The target was the Phage-Barnase-EndoU-ColicinE5/D-RelE like nuclease 2 domain-containing protein from Candidatus Roizmanbacteria.

Target sequence, possibly a single domain: MSHQTFKSRSDVPIRLTSERLAHILENHQEMMSYVFELEVIIRDPDYIIEGKQQERISLREYKNYYLVVIYKEDQNTKDGFIITAFKTTNIQYYSRKNILWKKI

Starting nanobody, numbered sequentially rather than by an antibody scheme: QVQLQESGGGLVQPGGSLRLSCIASGRTFSNSTLGWFRQVPGKERTFVSGITVSTGYTYYVNSVKGRFTISRDRAKNTVYLQMNSLKPEDTAVYYCAATYPGQGEEYWGQGTQVTVSS

Here is the predicted structure of the unmutated complex.
Amino acid sequence: MSHQTFKSRSDVPIRLTSERLAHILENHQEMMSYVFELEVIIRDPDYIIEGKQQERISLREYKNYYLVVIYKEDQNTKDGFIITAFKTTNIQYYSRKNILWKKI
Amino acid sequence: QVQLQESGGGLVQPGGSLRLSCIASGRTFSNSTLGWFRQVPGKERTFVSGITVSTGYTYYVNSVKGRFTISRDRAKNTVYLQMNSLKPEDTAVYYCAATYPGQGEEYWGQGTQVTVSS
């Protein structure tokens, strides 16, 4: 079994499979520079936003961009997984979503 | 500063094999993630395969699974891409890229040409 696991803010282990990482890099090649940041985005985001179909969107704000991880988690089963990740400058789109959590 | 150098490209017939190498100087690969990318002229570079060098954890796009194998030799500070069952659509310039923990920076080689043609 090939996967990495990162703890979410809720202490839920979030799996990043080799298939998901390949998907991220195939579709969001800029994330090659940020492979090691995926863990901190999950563990220590600046925002968590409600996504579609119970997805969670973790964002970390950098000087002129956001790094975004979309994932699911279930606190009852203590299981979660990363769906995708990307870099964006389109902060206005995300600022209009329901904020589930924001760092003080 | 890290410099990456690819080698092993060339001209092969369909069904043939090549082994690409990526060697780092200035910094060891030991704590890096390394990816192979390829680019056809006029198109964006696309991801092919990667390895987390410390663990040996590998990942591949679907179009190369079963044909390409990424591997490492930490003693030689080298990562390889073994390419088997090559097809004309594999024709591209192949680049290695490495990223390290922190900073969000990446380092690229200059590329090696792979041509698959009758």

All structures and effects on binding here were computed predictions, not measurements.

The first design carried P101I in the nanobody's CDR3, and its predicted affinity was lower than that of the starting sequence, which served as the reference. P101 had rested against the target's F36, whereas the mutant could not be placed reliably. Isoleucine is hydrophobic too, but it lacks the backbone-restraining ring that may have helped shape this loop.

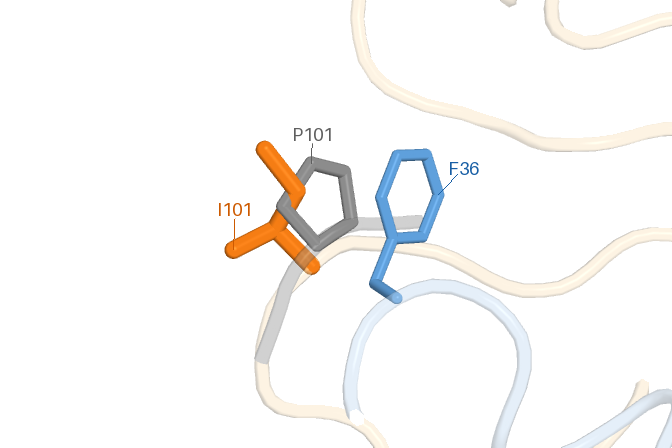
P101I beside target F36, with the old side chain in gray, the new one in orange and target residues in blue. In every panel, a dashed line is a polar contact in that particular model; only those that persist from model to model count as bonds in the text.

P101F, at the same position, was expected to be a much weaker binder than the reference. An aromatic ring can in principle stack with the target's F36, but the proline contact gave way to an uncertain binding mode, leaving no dependable contacts to interpret.

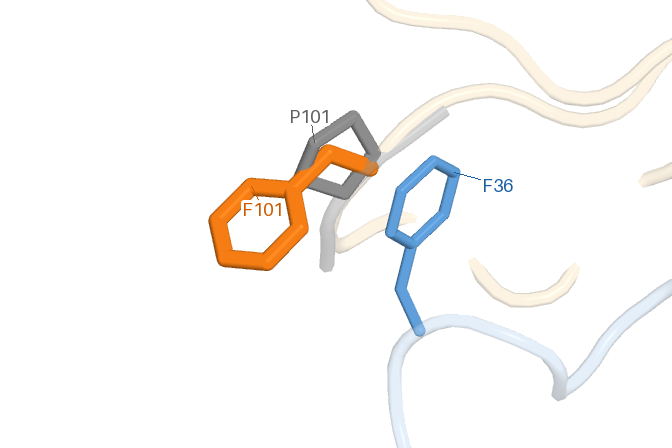
P101F and target F36.

With Y59N in CDR2, predicted affinity fell. Y59 had lain across the target helix bearing S18, L21, A22 and L25, and the shorter asparagine no longer reached L25. The nanobody's Y57 also traded its packing against target S18 for a contact with M1. This largely nonpolar surface probably suited a broad ring better than a small amide.

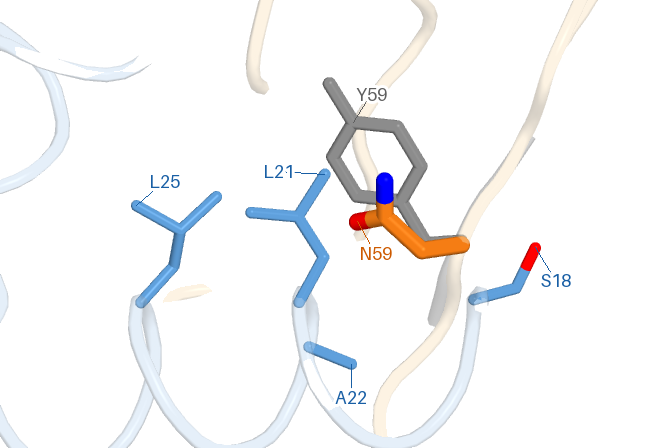
Y59N with target S18, L21, A22 and L25.

Combining T58H in CDR2 with P101W in CDR3 gave a far lower predicted affinity. In the reference, T58 only grazed the target's S18, while P101 sat against its F36. Both replacements added bulk and the complex became uncertain, but neither mutation could be blamed individually.

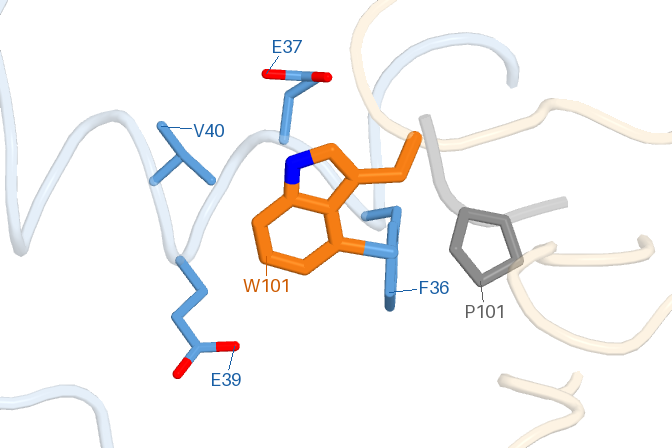
P101W with target F36, E37, E39 and V40.

The CDR1 pair N31D and S32T was expected to weaken binding. Both positions made only marginal contact with the target's F36, before and after. In CDR3, however, T99 lost its hydrogen bond to the backbone of target S33, which suggested an indirect effect through the neighboring loop.

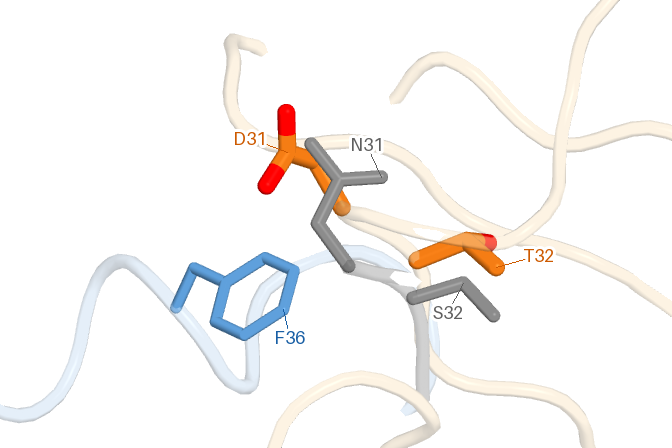
N31D and S32T near target F36.

Y100E in CDR3 lowered predicted affinity sharply. Y100 had scarcely met the target's F36, yet with glutamate there the nanobody had no reliable placement. So small a contact did not explain the loss, and the tyrosine may instead have supported the loop's conformation.

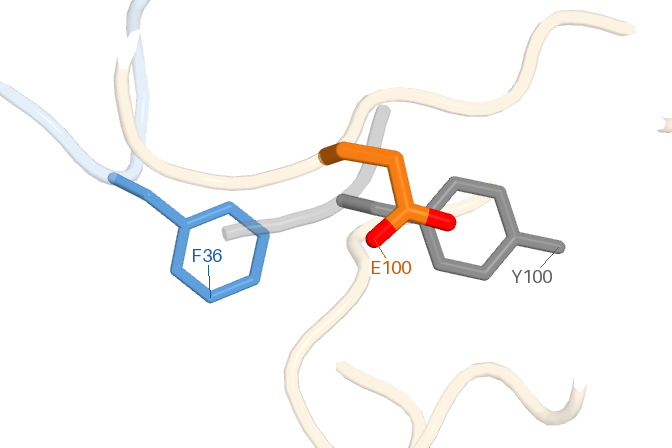
Y100E near target F36, with the variant overlaid on the reference pose.

The design with Y57H in CDR2 came out as a weaker predicted binder. Y57 had lain against the target's S2, H3, Q4 and S18 and formed hydrogen bonds to the backbone of S2, L16 and S18. The smaller histidine kept only the S2 contact. Packing and hydrogen bonds were lost together, so their contributions could not be separated.

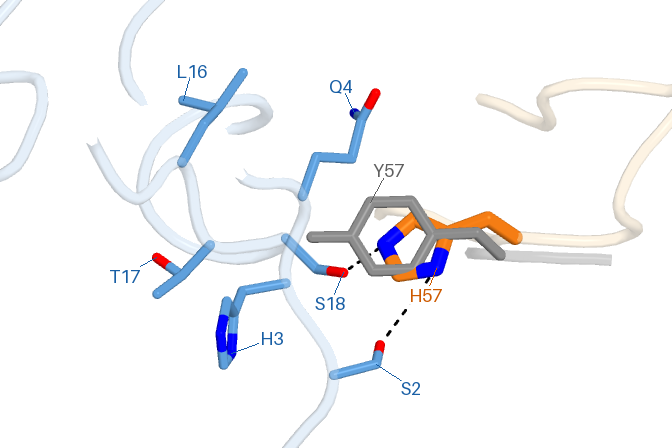
Y57H with target S2, H3, Q4, L16, T17 and S18.

For P101V, predicted affinity was below the reference. Valine preserved the contact with the target's F36, and the backbone of nanobody T58 gained a hydrogen bond to target S18. T99, though, lost its bond to the target's S33 backbone, perhaps because replacing proline shifted CDR3.

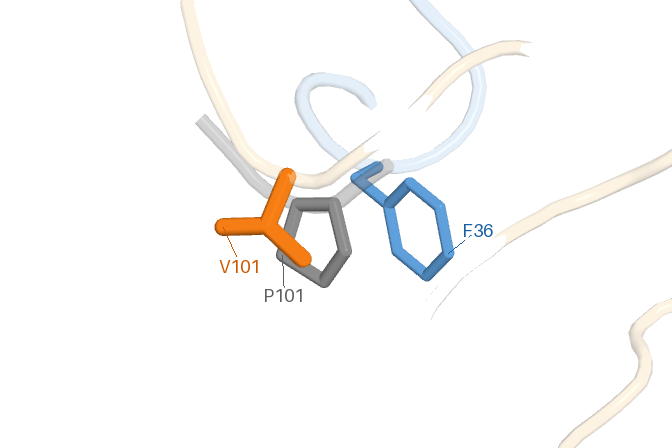
P101V and target F36.

Y100G was expected to bind far more weakly. The faint contact between Y100 and target F36 was again replaced by an uncertain complex. Glycine carries no charge, so the two failures at this position were more simply explained by loss of the tyrosine, possibly as a structural support.

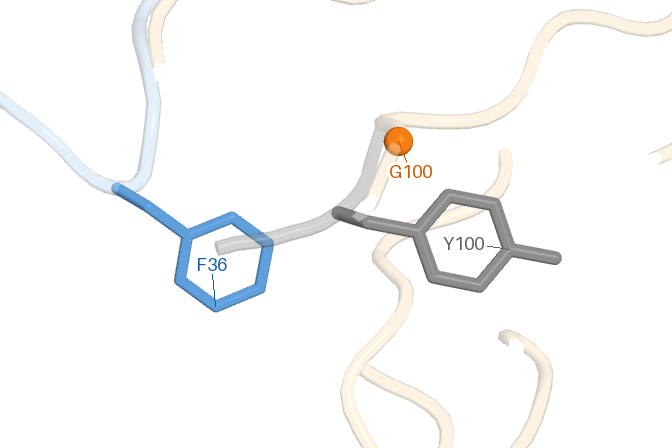
Y100G near target F36, with the variant superimposed on the reference pose.

E105K in CDR3 raised predicted affinity and became the new reference. Like the glutamate before it, the lysine only brushed the target's S33, but the backbone of nanobody G102 gained a hydrogen bond to target E37. The charge reversal may have suited a stretch of the target that includes the acidic E37 and E39, although no direct salt bridge appeared.

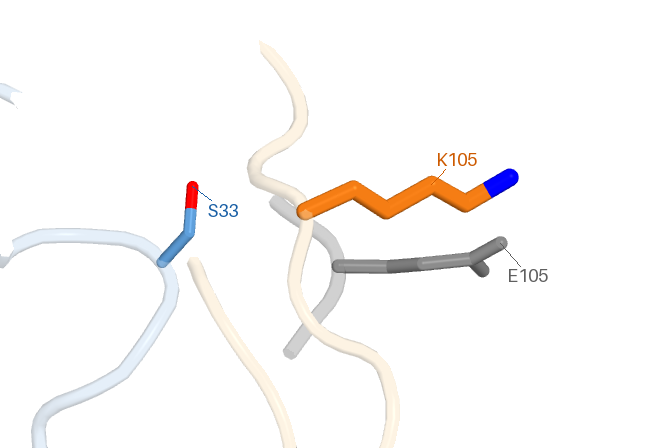
E105K beside target S33.

P101F, added on top of K105, gave lower predicted affinity than the new reference. This time the complex was defined well enough to show phenylalanine against the target's F36, where proline had been. The bond from nanobody G102 to target E37 disappeared, hinting that the loop had rearranged without gaining much from the ring.

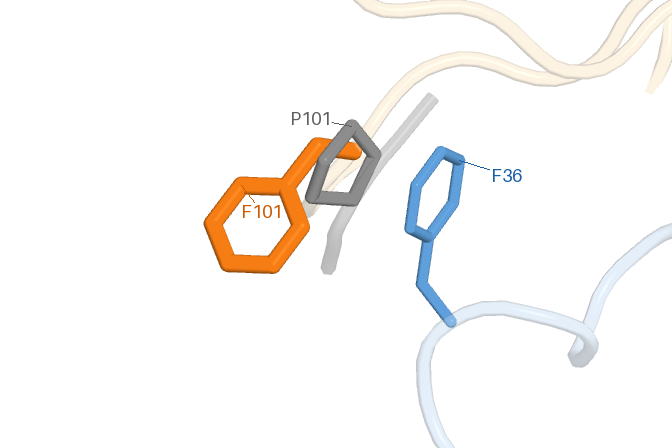
P101F with target F36 in the K105 background.

Y57H in this background left predicted affinity about unchanged. Histidine gave up the tyrosine's hydrogen bonds and only skimmed the target's S2, H3 and Q4. Nanobody Y59 lost target L25, while the T58 backbone gained a bond to target S18. That bond might have compensated, but the contacts did not clearly explain why the mutation was now tolerated. The reference kept Y57.

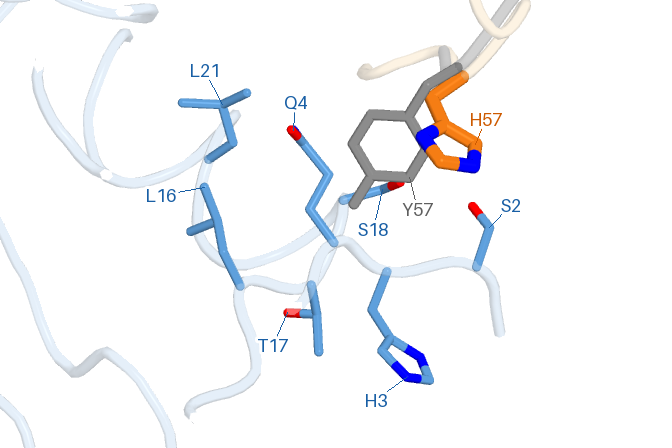
Y57H with target S2, H3, Q4, L16, T17, S18 and L21.

With E106T in CDR3, the design was expected to be a stronger binder, and it replaced the reference. E106 had hydrogen-bonded to the target's S33. Threonine bonded to both the side chain and the backbone of S33, engaged it through its own backbone as well, and nestled against target M32. A short side chain offering both a hydroxyl and a methyl seemed to fit this mixed surface, even though framework residue F37 lost contact with target Q29.

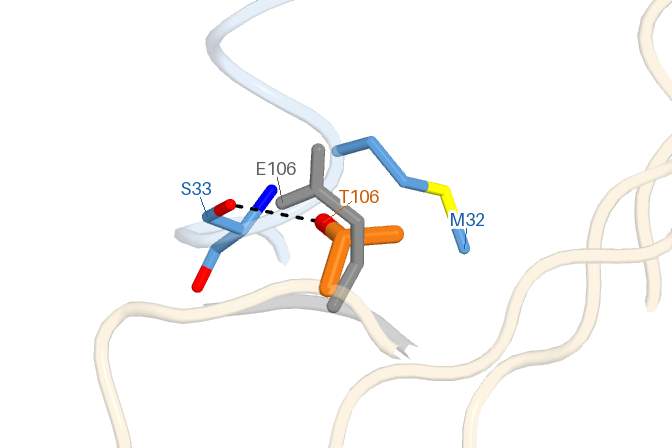
E106T with target M32 and S33.

Predicted affinity dropped when T106I followed. Isoleucine, branched like threonine but lacking a hydroxyl, still touched the target's M32 and lost all hydrogen bonding to S33. The comparison suggested that hydrophobic contact alone did not account for the benefit of T106, which was retained.

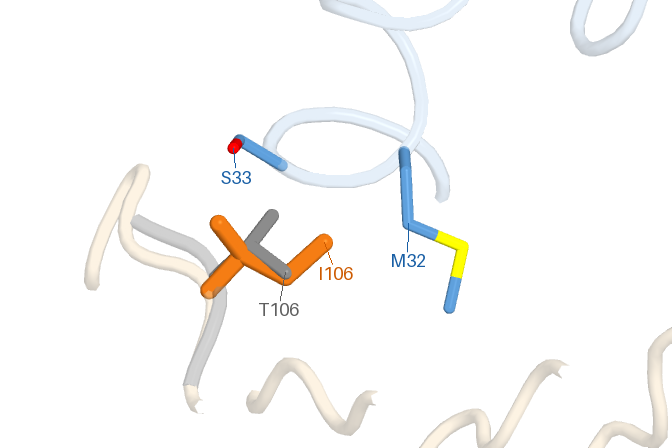
T106I with target M32 and S33.

Y57F in CDR2 and P101R in CDR3 together gave higher predicted affinity, and both entered the reference. F57 kept the packing against the target's S2, H3, Q4 and S18 without the tyrosine's hydrogen bonds, and R101 took over the contact with target F36. Nanobody T33 lost target V35, and G102 lost its bond to target E37, so the contacts did not account for the gain. Arginine can lie against an aromatic ring and might have complemented the nearby acidic residues, but neither mutation was tested alone.

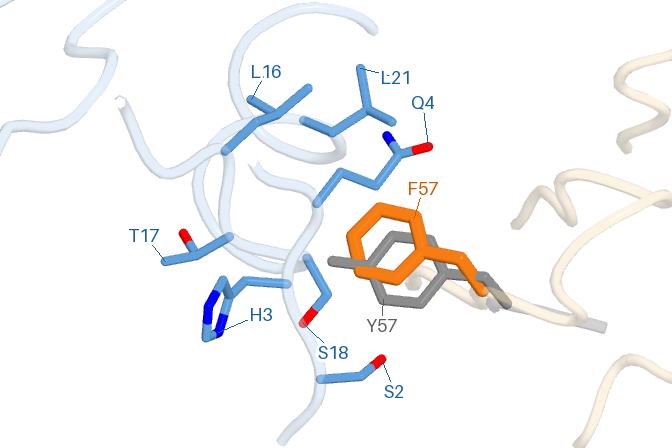
Y57F with target S2, H3, Q4, L16, T17, S18 and L21.

L34V in CDR1 made no appreciable difference to predicted affinity and was not carried forward. Leucine and valine alike lay at the very edge of contact with the target's M32. The bond from nanobody G102 to target E37 returned without a benefit, suggesting that it was not decisive by itself.

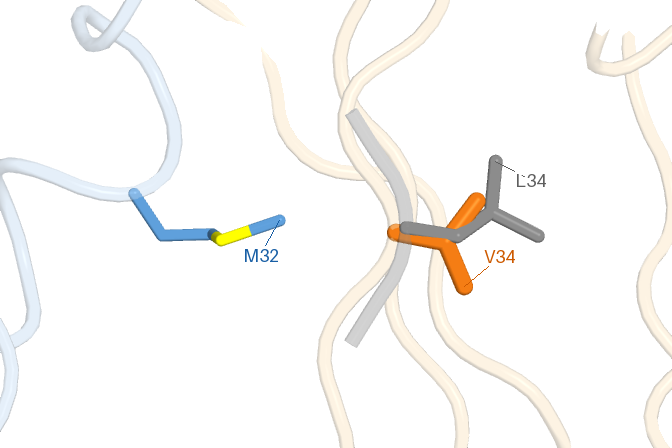
L34V near target M32.

The best design overall carried Y57F, P101R, E105K and E106T. Its interface was modelled with confidence, and its predicted affinity was far higher than that of the starting nanobody.

Final sequence: QVQLQESGGGLVQPGGSLRLSCIASGRTFSNSTLGWFRQVPGKERTFVSGITVSTGFTYYVNSVKGRFTISRDRAKNTVYLQMNSLKPEDTAVYYCAATYRGQGKTYWGQGTQVTVSS

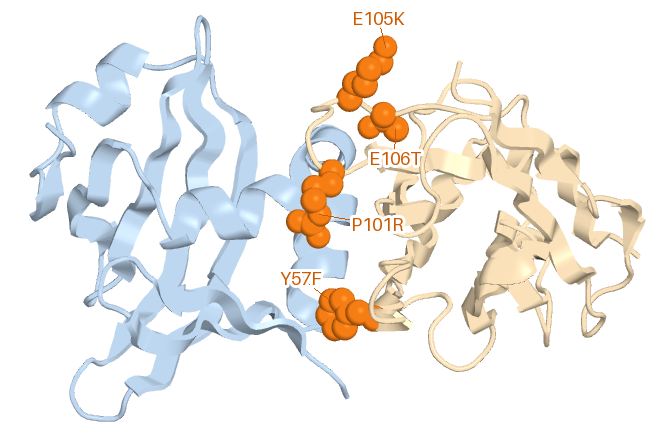
The final complex, with the target in pale blue, the nanobody in pale orange and the side chains that differ from the start as orange spheres.

The predictions favored a binder that covered the target's S18 to E26 helix and the nearby N-terminal residues while gripping M32, S33 and F36. On the first surface they favored large aromatic side chains: nanobody Y59 over target S18, L21 and L25, and F57 over S2, H3, Q4 and S18, where a hydroxyl was dispensable, at least alongside R101. The framework also contributed, though it was never varied, with F47 on target A22 and L25, V61 on E26, F37 on M32 and the R45 backbone bonded to Q29.

On the second surface, the predictions favored short hydroxyl-bearing residues, with nanobody T99 and T106 hydrogen-bonding to target S33 and touching M32. Nanobody T33, T99 and R101 lay against target F36. Lysine was preferred to glutamate at position 105, and arginine at 101 was supported only in combination with F57. The changes to avoid, by these predictions, were hydrophobic replacements for proline at 101, asparagine at 59, isoleucine at 106, the N31D and S32T pair, and glutamate or glycine in place of Y100, which mattered despite hardly touching the target.